# Fitting a nanobody to a bacterial PIN-family toxin

The site on this target, a bacterial PIN-family toxin from a toxin-antitoxin system, poses a mixed chemical problem. Its helices and loops present aromatic rings among charged side chains and exposed backbone. A nanobody has to cover the greasy surfaces while offering partners to the polar groups it takes out of water. All structures and outcomes here are computational predictions, and none comes from an experiment.

Target sequence: MVRRVVFDTNIFLSAFIFGGNPEKLFELARVKRIHLFTSPSILAEFADRLRDKFGWSEEDIVEAIRTVGYSSELVKPTQRLAVLEDDPDNRILECAVEVEAKFIVSGDRHLLRLGKYQGIEIISATELLSKIEG

Starting nanobody: QVQLVESGGALVQPGGSLRLSCAASGFTSSNHVLRWYRQAPGKEREWVATIVYYGDLLAYEDSVKGRFTISRDDARNTVYLQMNSLKPEDTAVYYCAKLRIRRSGRPLYFSWGQGTQVTVSS

The two are predicted to dock like this:
Amino acid sequence: MVRRVVFDTNIFLSAFIFGGNPEKLFELARVKRIHLFTSPSILAEFADRLRDKFGWSEEDIVEAIRTVGYSSELVKPTQRLAVLEDDPDNRILECAVEVEAKFIVSGDRHLLRLGKYQGIEIISATELLSKIEG
Amino acid sequence: QVQLVESGGALVQPGGSLRLSCAASGFTSSNHVLRWYRQAPGKEREWVATIVYYGDLLAYEDSVKGRFTISRDDARNTVYLQMNSLKPEDTAVYYCAKLRIRRSGRPLYFSWGQGTQVTVSS
Repeated sequence: MVRRVVFDTNIFLSAFIFGGNPEKLFELARVKRIHLFTSPSILAEFADRLRDKFGWSEEDIVEAIRTVGYSSELVKPTQRLAVLEDDPDNRILECAVEVEAKFIVSGDRHLLRLGKYQGIEIISATELLSKIEG
Repeated sequence: QVQLVESGGALVQPGGSLRLSCAASGFTSSNHVLRWYRQAPGKEREWVATIVYYGDLLAYEDSVKGRFTISRDDARNTVYLQMNSLKPEDTAVYYCAKLRIRRSGRPLYFSWGQGTQVTVSS
């Protein structure tokens, strides 16, 4: 079965901006080798970061959101979590819980330190790529 | 339409240096992101370095950090990859790519040139 995966916002940013393993993972989502889920809250944070930190135009941001939408399934979590002090990280957990994800992919130390939440493994992009090819 | 032309590849001895150029035309967008990739014989294309024009943000693949430097010349609309302390494992065809988001949801990057061959051998 195709694994259900949620990316934190920084994985999307890395895929679109810098490249490397996040870019490889996003390509796997595009070709349906992983089943990527996201939410309006995650997409909003992604858009804000593209605008505020990287200076992208609204037109380019809209195209980036469409590109993510083509490669993922949008869900609206029904449960609001307050597990972590960093509130945007709670939006990642909510999405993953909603879809019973196998993995959360993150480069964030706080999420990675949690390690697992309700059976959902929190791992790096490198680690997930290793599992897909292994 | 964006066109990218790589140049500067050559045969060099281990420890040598090369400067690759990526001449770009057809864009002036504020979202300039240029990447260098390389592909060795029989291997998959791998990411090498990225420059984000907004804020001059740079990133490098671990195996080239400290040896390779990416830079730009806005007057010539050109991005450079300075490669120092070259090793046989750096032998590859080097490509530059401009990132562009397509309406259709196609891949993140826009175009690849023909590449420029770098060969490091004694």

Residues are numbered sequentially along each chain, without an antibody numbering scheme. Every swap is in the nanobody, and each design is compared with the parent sequence, meaning the best one so far.

## T50Q/Y54F

In CDR2, Thr50 lies against target Phe18 and hydrogen-bonds to its backbone, while Tyr54 covers target Lys53, Phe54 and Gly55. With glutamine and phenylalanine in their places, the design ranks far worse. No reliable pose emerges. The longer glutamine may not fit beside Phe18, but the two swaps cannot be separated.

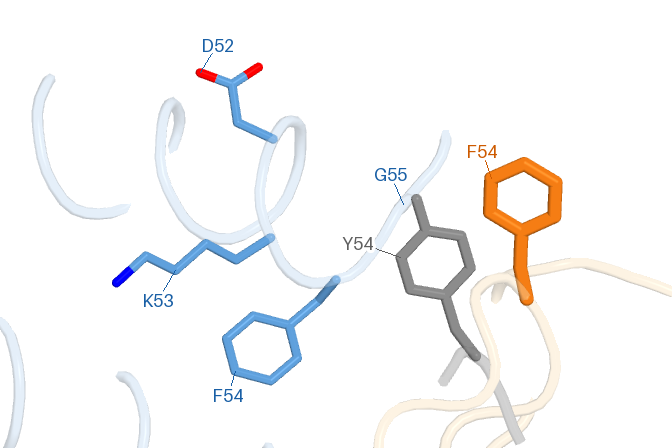
Y54F beside target Asp52, Lys53, Phe54 and Gly55, with the old side chain gray, the new one orange and target residues blue. The close-ups each come from a single predicted structure, whose polar contacts are dashed; the text follows the consensus of the predictions, so the two can differ.

## R103S

Serine replaces Arg103 in CDR3, which forms a salt bridge with target Glu63. The swap is predicted to be neutral and is not kept. Ser103 makes no lasting contact, so the bridge probably adds little, as is common for charge pairs exposed to water.

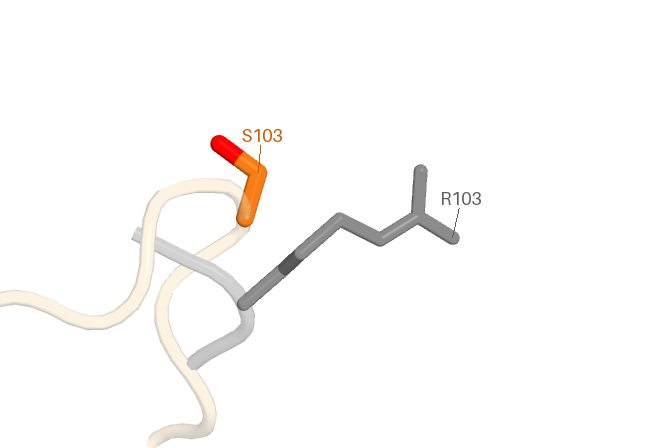
R103S, with the old binder laid onto the new pose and no target residue near enough to draw.

## R35W/V52F

Arg35 in CDR1 hydrogen-bonds to the backbone of target Ala15, Phe16 and Ile17, touches Phe18 and pairs with Glu23. Val52 in CDR2 also meets Phe18. Making both aromatic is expected to hurt badly. The nanobody can no longer be placed with confidence, plausibly because tryptophan cannot reproduce arginine's polar network, though crowding at position 52 may contribute.

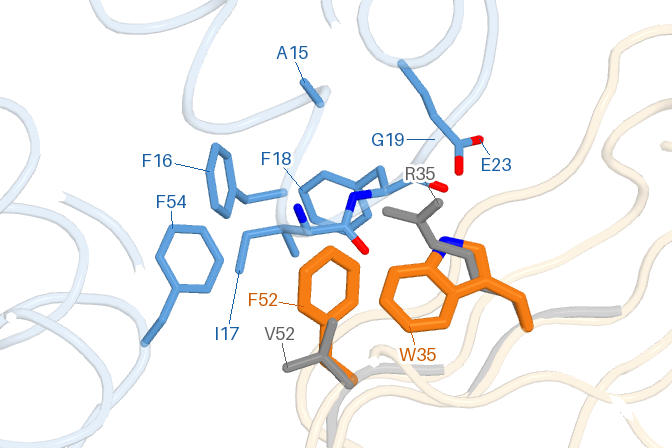
R35W/V52F laid onto the parent's pose, near target Ala15 to Gly19, Glu23 and Phe54.

## R35L/Y54I

Leucine replaces the backbone-binding Arg35, and isoleucine replaces Tyr54 beside target Lys53 to Gly55. This design ranks far lower, with no dependable pose. Leucine's side chain offers neither charge nor hydrogen bonds, a likely cost whatever isoleucine does.

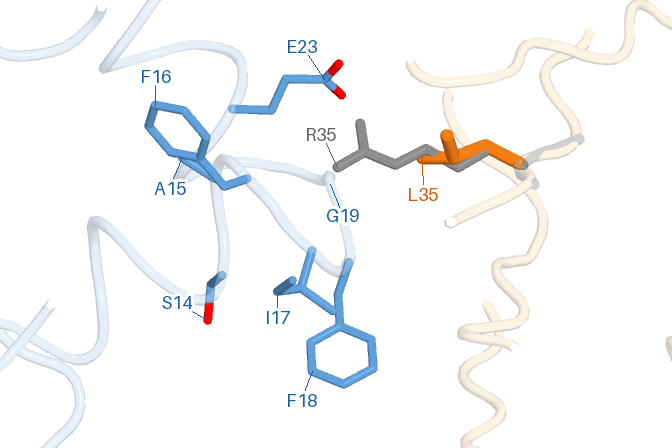
R35L on the parent's pose, with target Ser14 to Gly19 and Glu23.

## V52M/L108Y

Val52, next to target Phe18, becomes methionine. Leu108 in CDR3, which rests against target Phe16 and Phe26, becomes tyrosine. The pair is predicted to be strongly deleterious. Both side chains grow and either might overfill its space, but the pose is too uncertain to tell.

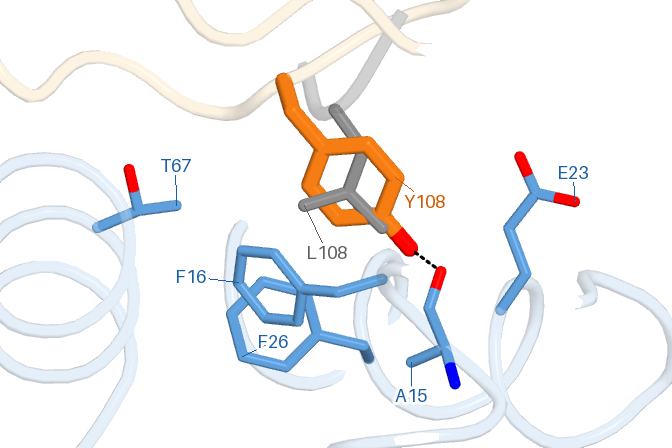
L108Y among target Ala15, Phe16, Glu23, Phe26 and Thr67.

## R35L/Y54L

Leucine now replaces both Arg35, the partner of target Glu23, and Tyr54, the neighbor of target Phe54. The result ranks far worse and has no trustworthy pose. A different aliphatic shape at position 54 brings no rescue, which is consistent with losing Arg35 being costly but does not isolate it.

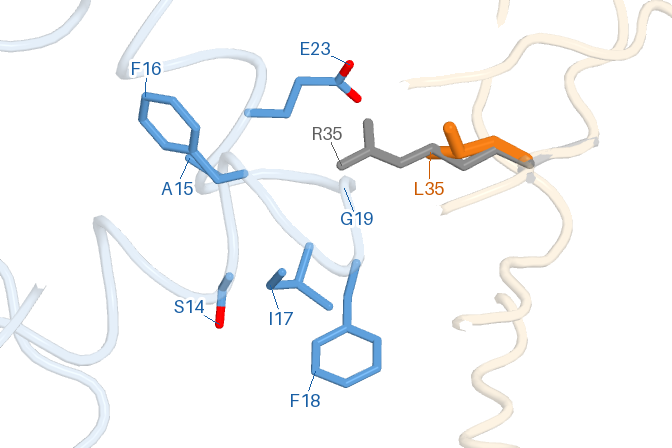
R35L overlaid on the parent's pose beside target Ser14 to Gly19 and Glu23.

## T50V

Valine replaces Thr50, exchanging the hydroxyl that bonds to the backbone of target Phe18 for a methyl group. This swap alone ranks far lower, and the complex is poorly defined. Since the two side chains are nearly the same size, the lost hydrogen bond is the likely cause.

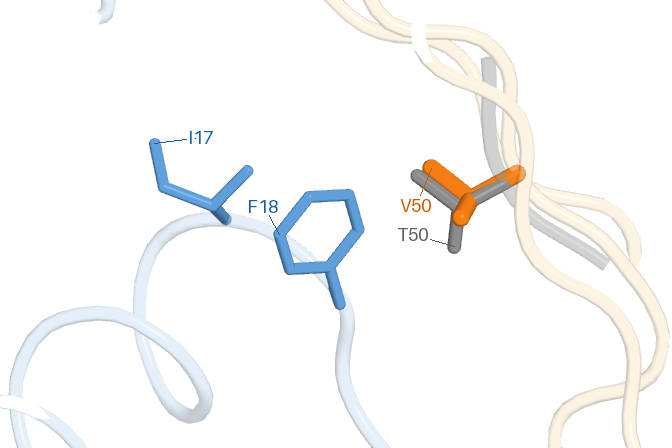
T50V laid onto the parent's pose, next to target Ile17 and Phe18.

## L57Y

Leu57 in CDR2, which contacts target Phe54, becomes tyrosine. The design ranks better and becomes the parent sequence. Tyr57 keeps that contact and also reaches target Phe18 and Lys53, although nanobody Leu108 loses target Phe26. The broader ring appears to bridge neighboring aromatic patches.

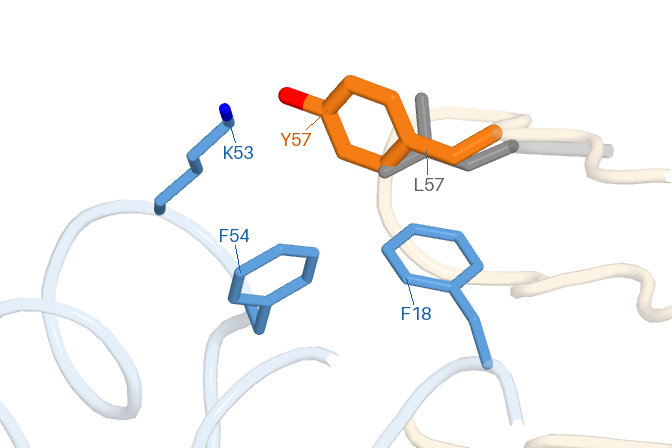
L57Y with target Phe18, Lys53 and Phe54.

## I101L/S104G

In the parent's CDR3, Ile101 touches target Trp56 and Glu63, and the backbone of Ser104 hydrogen-bonds to Glu63. Changing them to leucine and glycine is predicted to be beneficial, and both swaps carry forward.

Leu101 adds target Phe16 and Asp60 to its contacts, while Gly104 only grazes Glu63. Nearby, nanobody Leu99 shifts from target Trp56 to Phe16, Arg103 pairs with target Glu59, and Leu108 regains target Phe26. The whole loop seems to settle differently, through altered branching, glycine's flexibility or both.

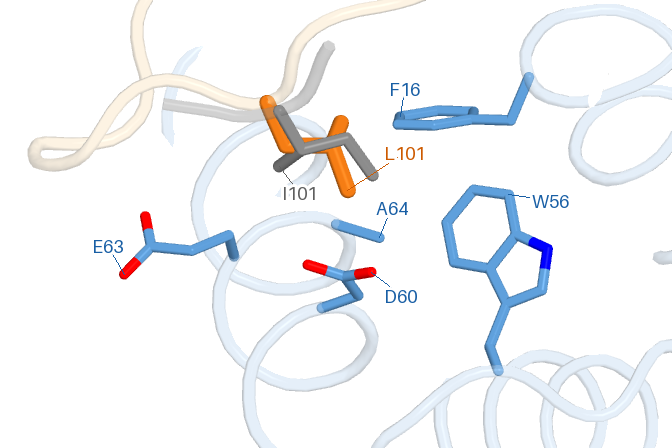
I101L among target Phe16, Trp56, Asp60, Glu63 and Ala64.

## R103K/G104L

Lysine replaces Arg103, which meets target Glu59 and Glu63, and leucine replaces Gly104 at the edge of Glu63. The design ranks worse. The salt bridge disappears, and the new residues only brush the target around Glu63 and Tyr70. Because removing Arg103 is neutral in the starting nanobody, the loss of a small, flexible glycine is the stronger suspect.

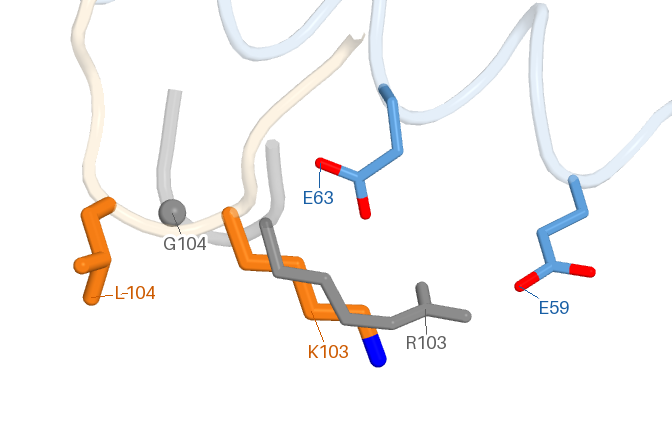
R103K/G104L near target Glu59 and Glu63.

## R35Y

Only Arg35 changes here, putting tyrosine where arginine binds target Glu23 and the backbone of Ala15 to Ile17. The swap is expected to hurt severely, and no convincing pose remains. This isolates position 35. Together with the tryptophan and leucine designs, it suggests that the site needs a positive group able to donate several hydrogen bonds.

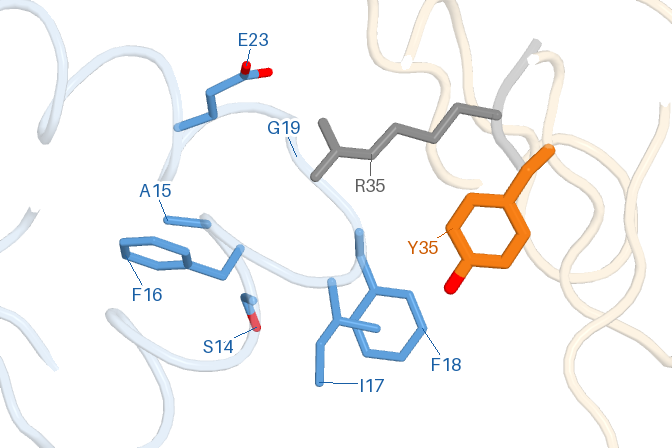
R35Y facing target Ser14 to Gly19 and Glu23.

## Y54R/P107S

Tyr54, over target Lys53 to Gly55, becomes arginine, and Pro107 in CDR3, against target Arg30, becomes serine. The design ranks higher and is the new parent sequence.

Arg54 hydrogen-bonds to the backbone of target Lys53 and still covers Phe54 and Gly55, while Ser107 stays against target Arg30. Nanobody Ser30 gains hydrogen bonds to target Ser57 and Asp60, whereas nanobody Asn31, Arg103 and Arg106 each lose a polar contact. The gain could reflect the new bonds or a CDR3 freed from proline's constraint.

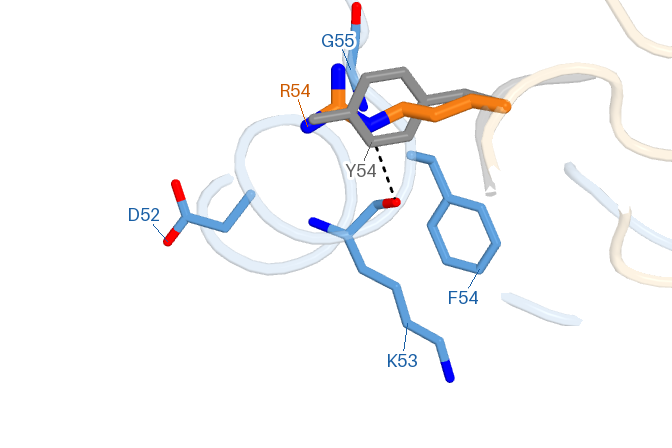
Y54R beside target Asp52, Lys53, Phe54 and Gly55.

## R54Q/F110D

Glutamine replaces Arg54, bonded to the backbone of target Lys53, and aspartate replaces Phe110 in CDR3, which lightly touches target Glu23. Together they are predicted to be strongly deleterious. Gln54 retains only target Phe54, Asp110 finds no stable partner, and nanobody Ser30 loses contacts with target Trp56 and Ser57. Thinner coverage of that loop may matter, as may repulsion between the new aspartate and Glu23.

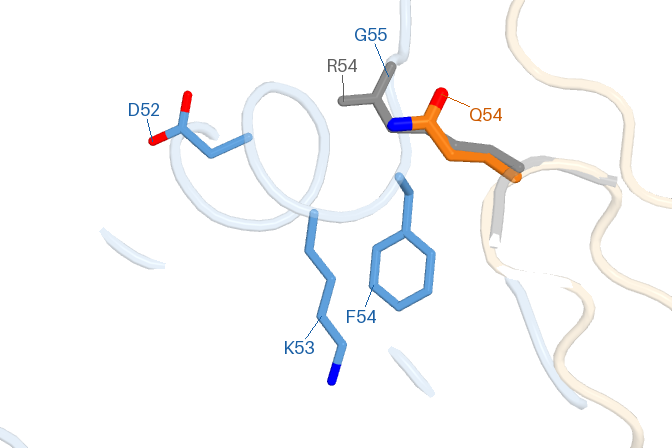
R54Q with target Asp52 to Gly55.

## G105A/L108I

Gly105, which skims target Glu63 and Thr67, becomes alanine, and Leu108, on target Phe16 and Phe26, becomes isoleucine. The ranking is essentially unchanged, so the parent stays. Ile108 keeps both rings and adds target Ala15, Ala105 remains peripheral, and some CDR1 hydrogen bonds are lost. Position 108 seems to accept either aliphatic shape.

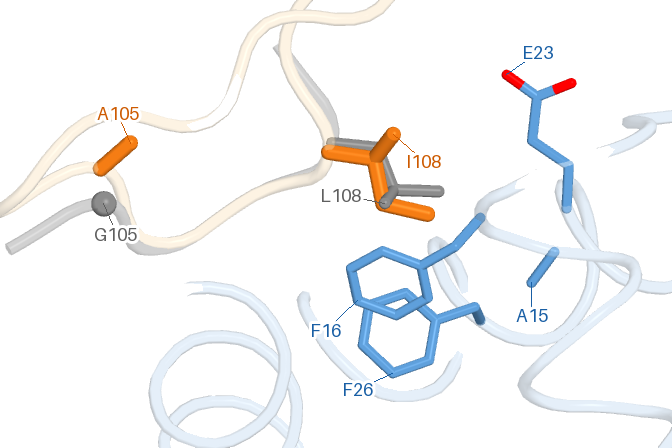
G105A/L108I, with target Ala15, Phe16, Glu23 and Phe26.

## R102K/R103A

Lysine replaces Arg102, in marginal contact with target Glu63, and alanine replaces Arg103, now close to the like-charged target Arg66. The pair is predicted to be neutral and is set aside. Both new residues only graze Glu63. Any relief of repulsion may be offset by hydrogen bonds lost at nanobody Ser30 and Asn31, or these positions may simply matter little.

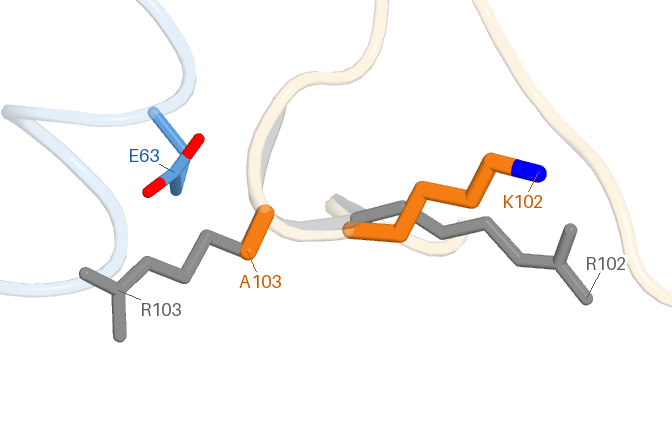
R102K/R103A near target Glu63.

## R54Y

Arg54, with its bond to the backbone of target Lys53, reverts to tyrosine. The design ranks about the same, and arginine stays in the parent. Tyr54 again covers target Lys53 to Gly55, so that bond appears dispensable. Since Ser107 is still present, the result points to P107S as the likelier source of the gain from Y54R/P107S, though its unchanged contact does not explain why.

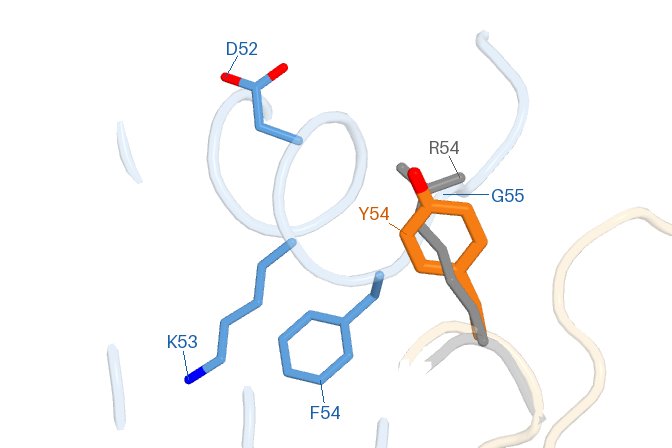
R54Y alongside target Asp52 to Gly55.

## N31W/G104R

Asn31 in CDR1 touches target Trp56 and bonds through its backbone to target Asp60, while the backbone of Gly104 bonds to target Glu63. Swapping in tryptophan and arginine is expected to hurt. Trp31 still engages both partners, but Arg104 holds no steady contact and nanobody Ser30 loses contacts with target Trp56 and Ser57. Bulk at either position may displace its loop.

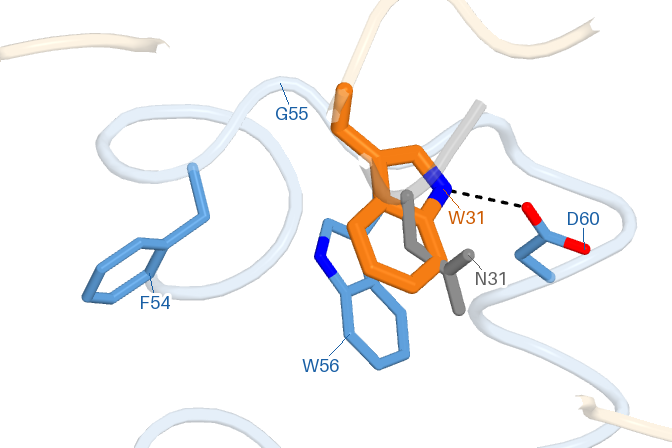
N31W near target Phe54, Gly55, Trp56 and Asp60.

## T50W

Tryptophan replaces Thr50, which still lies against target Phe18 and bonds to its backbone. The design ranks far worse and yields no credible pose. Taken with glutamine and valine, this suggests that the position needs both small size and a well-placed hydroxyl.

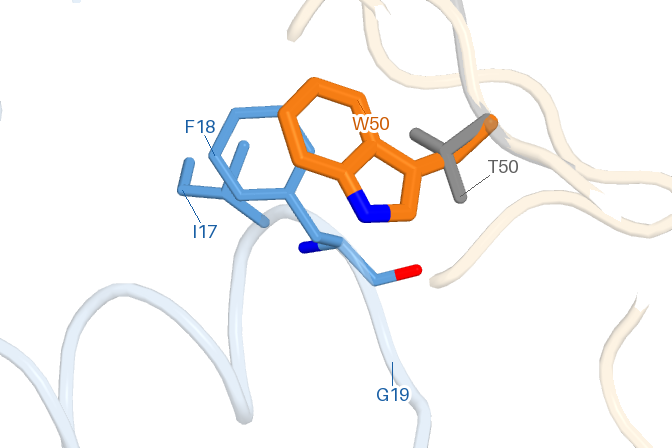
T50W laid onto the parent's pose, beside target Ile17, Phe18 and Gly19.

## L57Y/I101L/S104G/Y54R/P107S

The best design overall carries these five swaps. It ranks far better than the starting nanobody, and its interface is predicted with confidence.

Final sequence: QVQLVESGGALVQPGGSLRLSCAASGFTSSNHVLRWYRQAPGKEREWVATIVYRGDYLAYEDSVKGRFTISRDDARNTVYLQMNSLKPEDTAVYYCAKLRLRRGGRSLYFSWGQGTQVTVSS

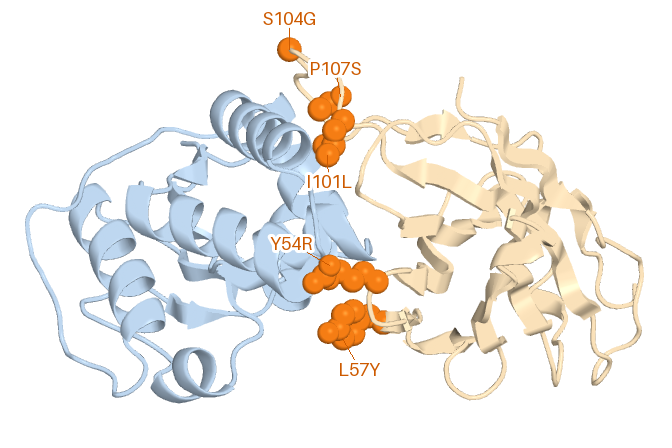
The final complex, with the target pale blue, the nanobody pale orange and the side chains that differ from the start as orange spheres.

## What this target wants from a binder

The predictions favor precise polar contacts to the target backbone from Ala15 to Phe18. Nanobody Arg35 and Thr50 supply these, supported by framework Trp47, while Arg35 and Tyr37 engage target Glu23. Every design that replaces Arg35 or Thr50 ranks far lower.

Around this anchor, the predictions favor covering the target's aromatic rings. Nanobody Val52 and an aromatic Tyr57 span target Phe18 and Phe54, and aliphatic side chains at nanobody positions 99, 101 and 108 surround target Phe16. Nanobody position 54 accepts arginine or tyrosine, and the charge at 103 appears optional. Small residues at 104 and 107 accompany the higher rankings.

The predictions argue most clearly against hydrophobic or aromatic replacements at 35 and 50. Larger side chains at 31, 52 and 104, tyrosine at 108 and an acid at 110 also merit caution, though that evidence comes only from paired swaps.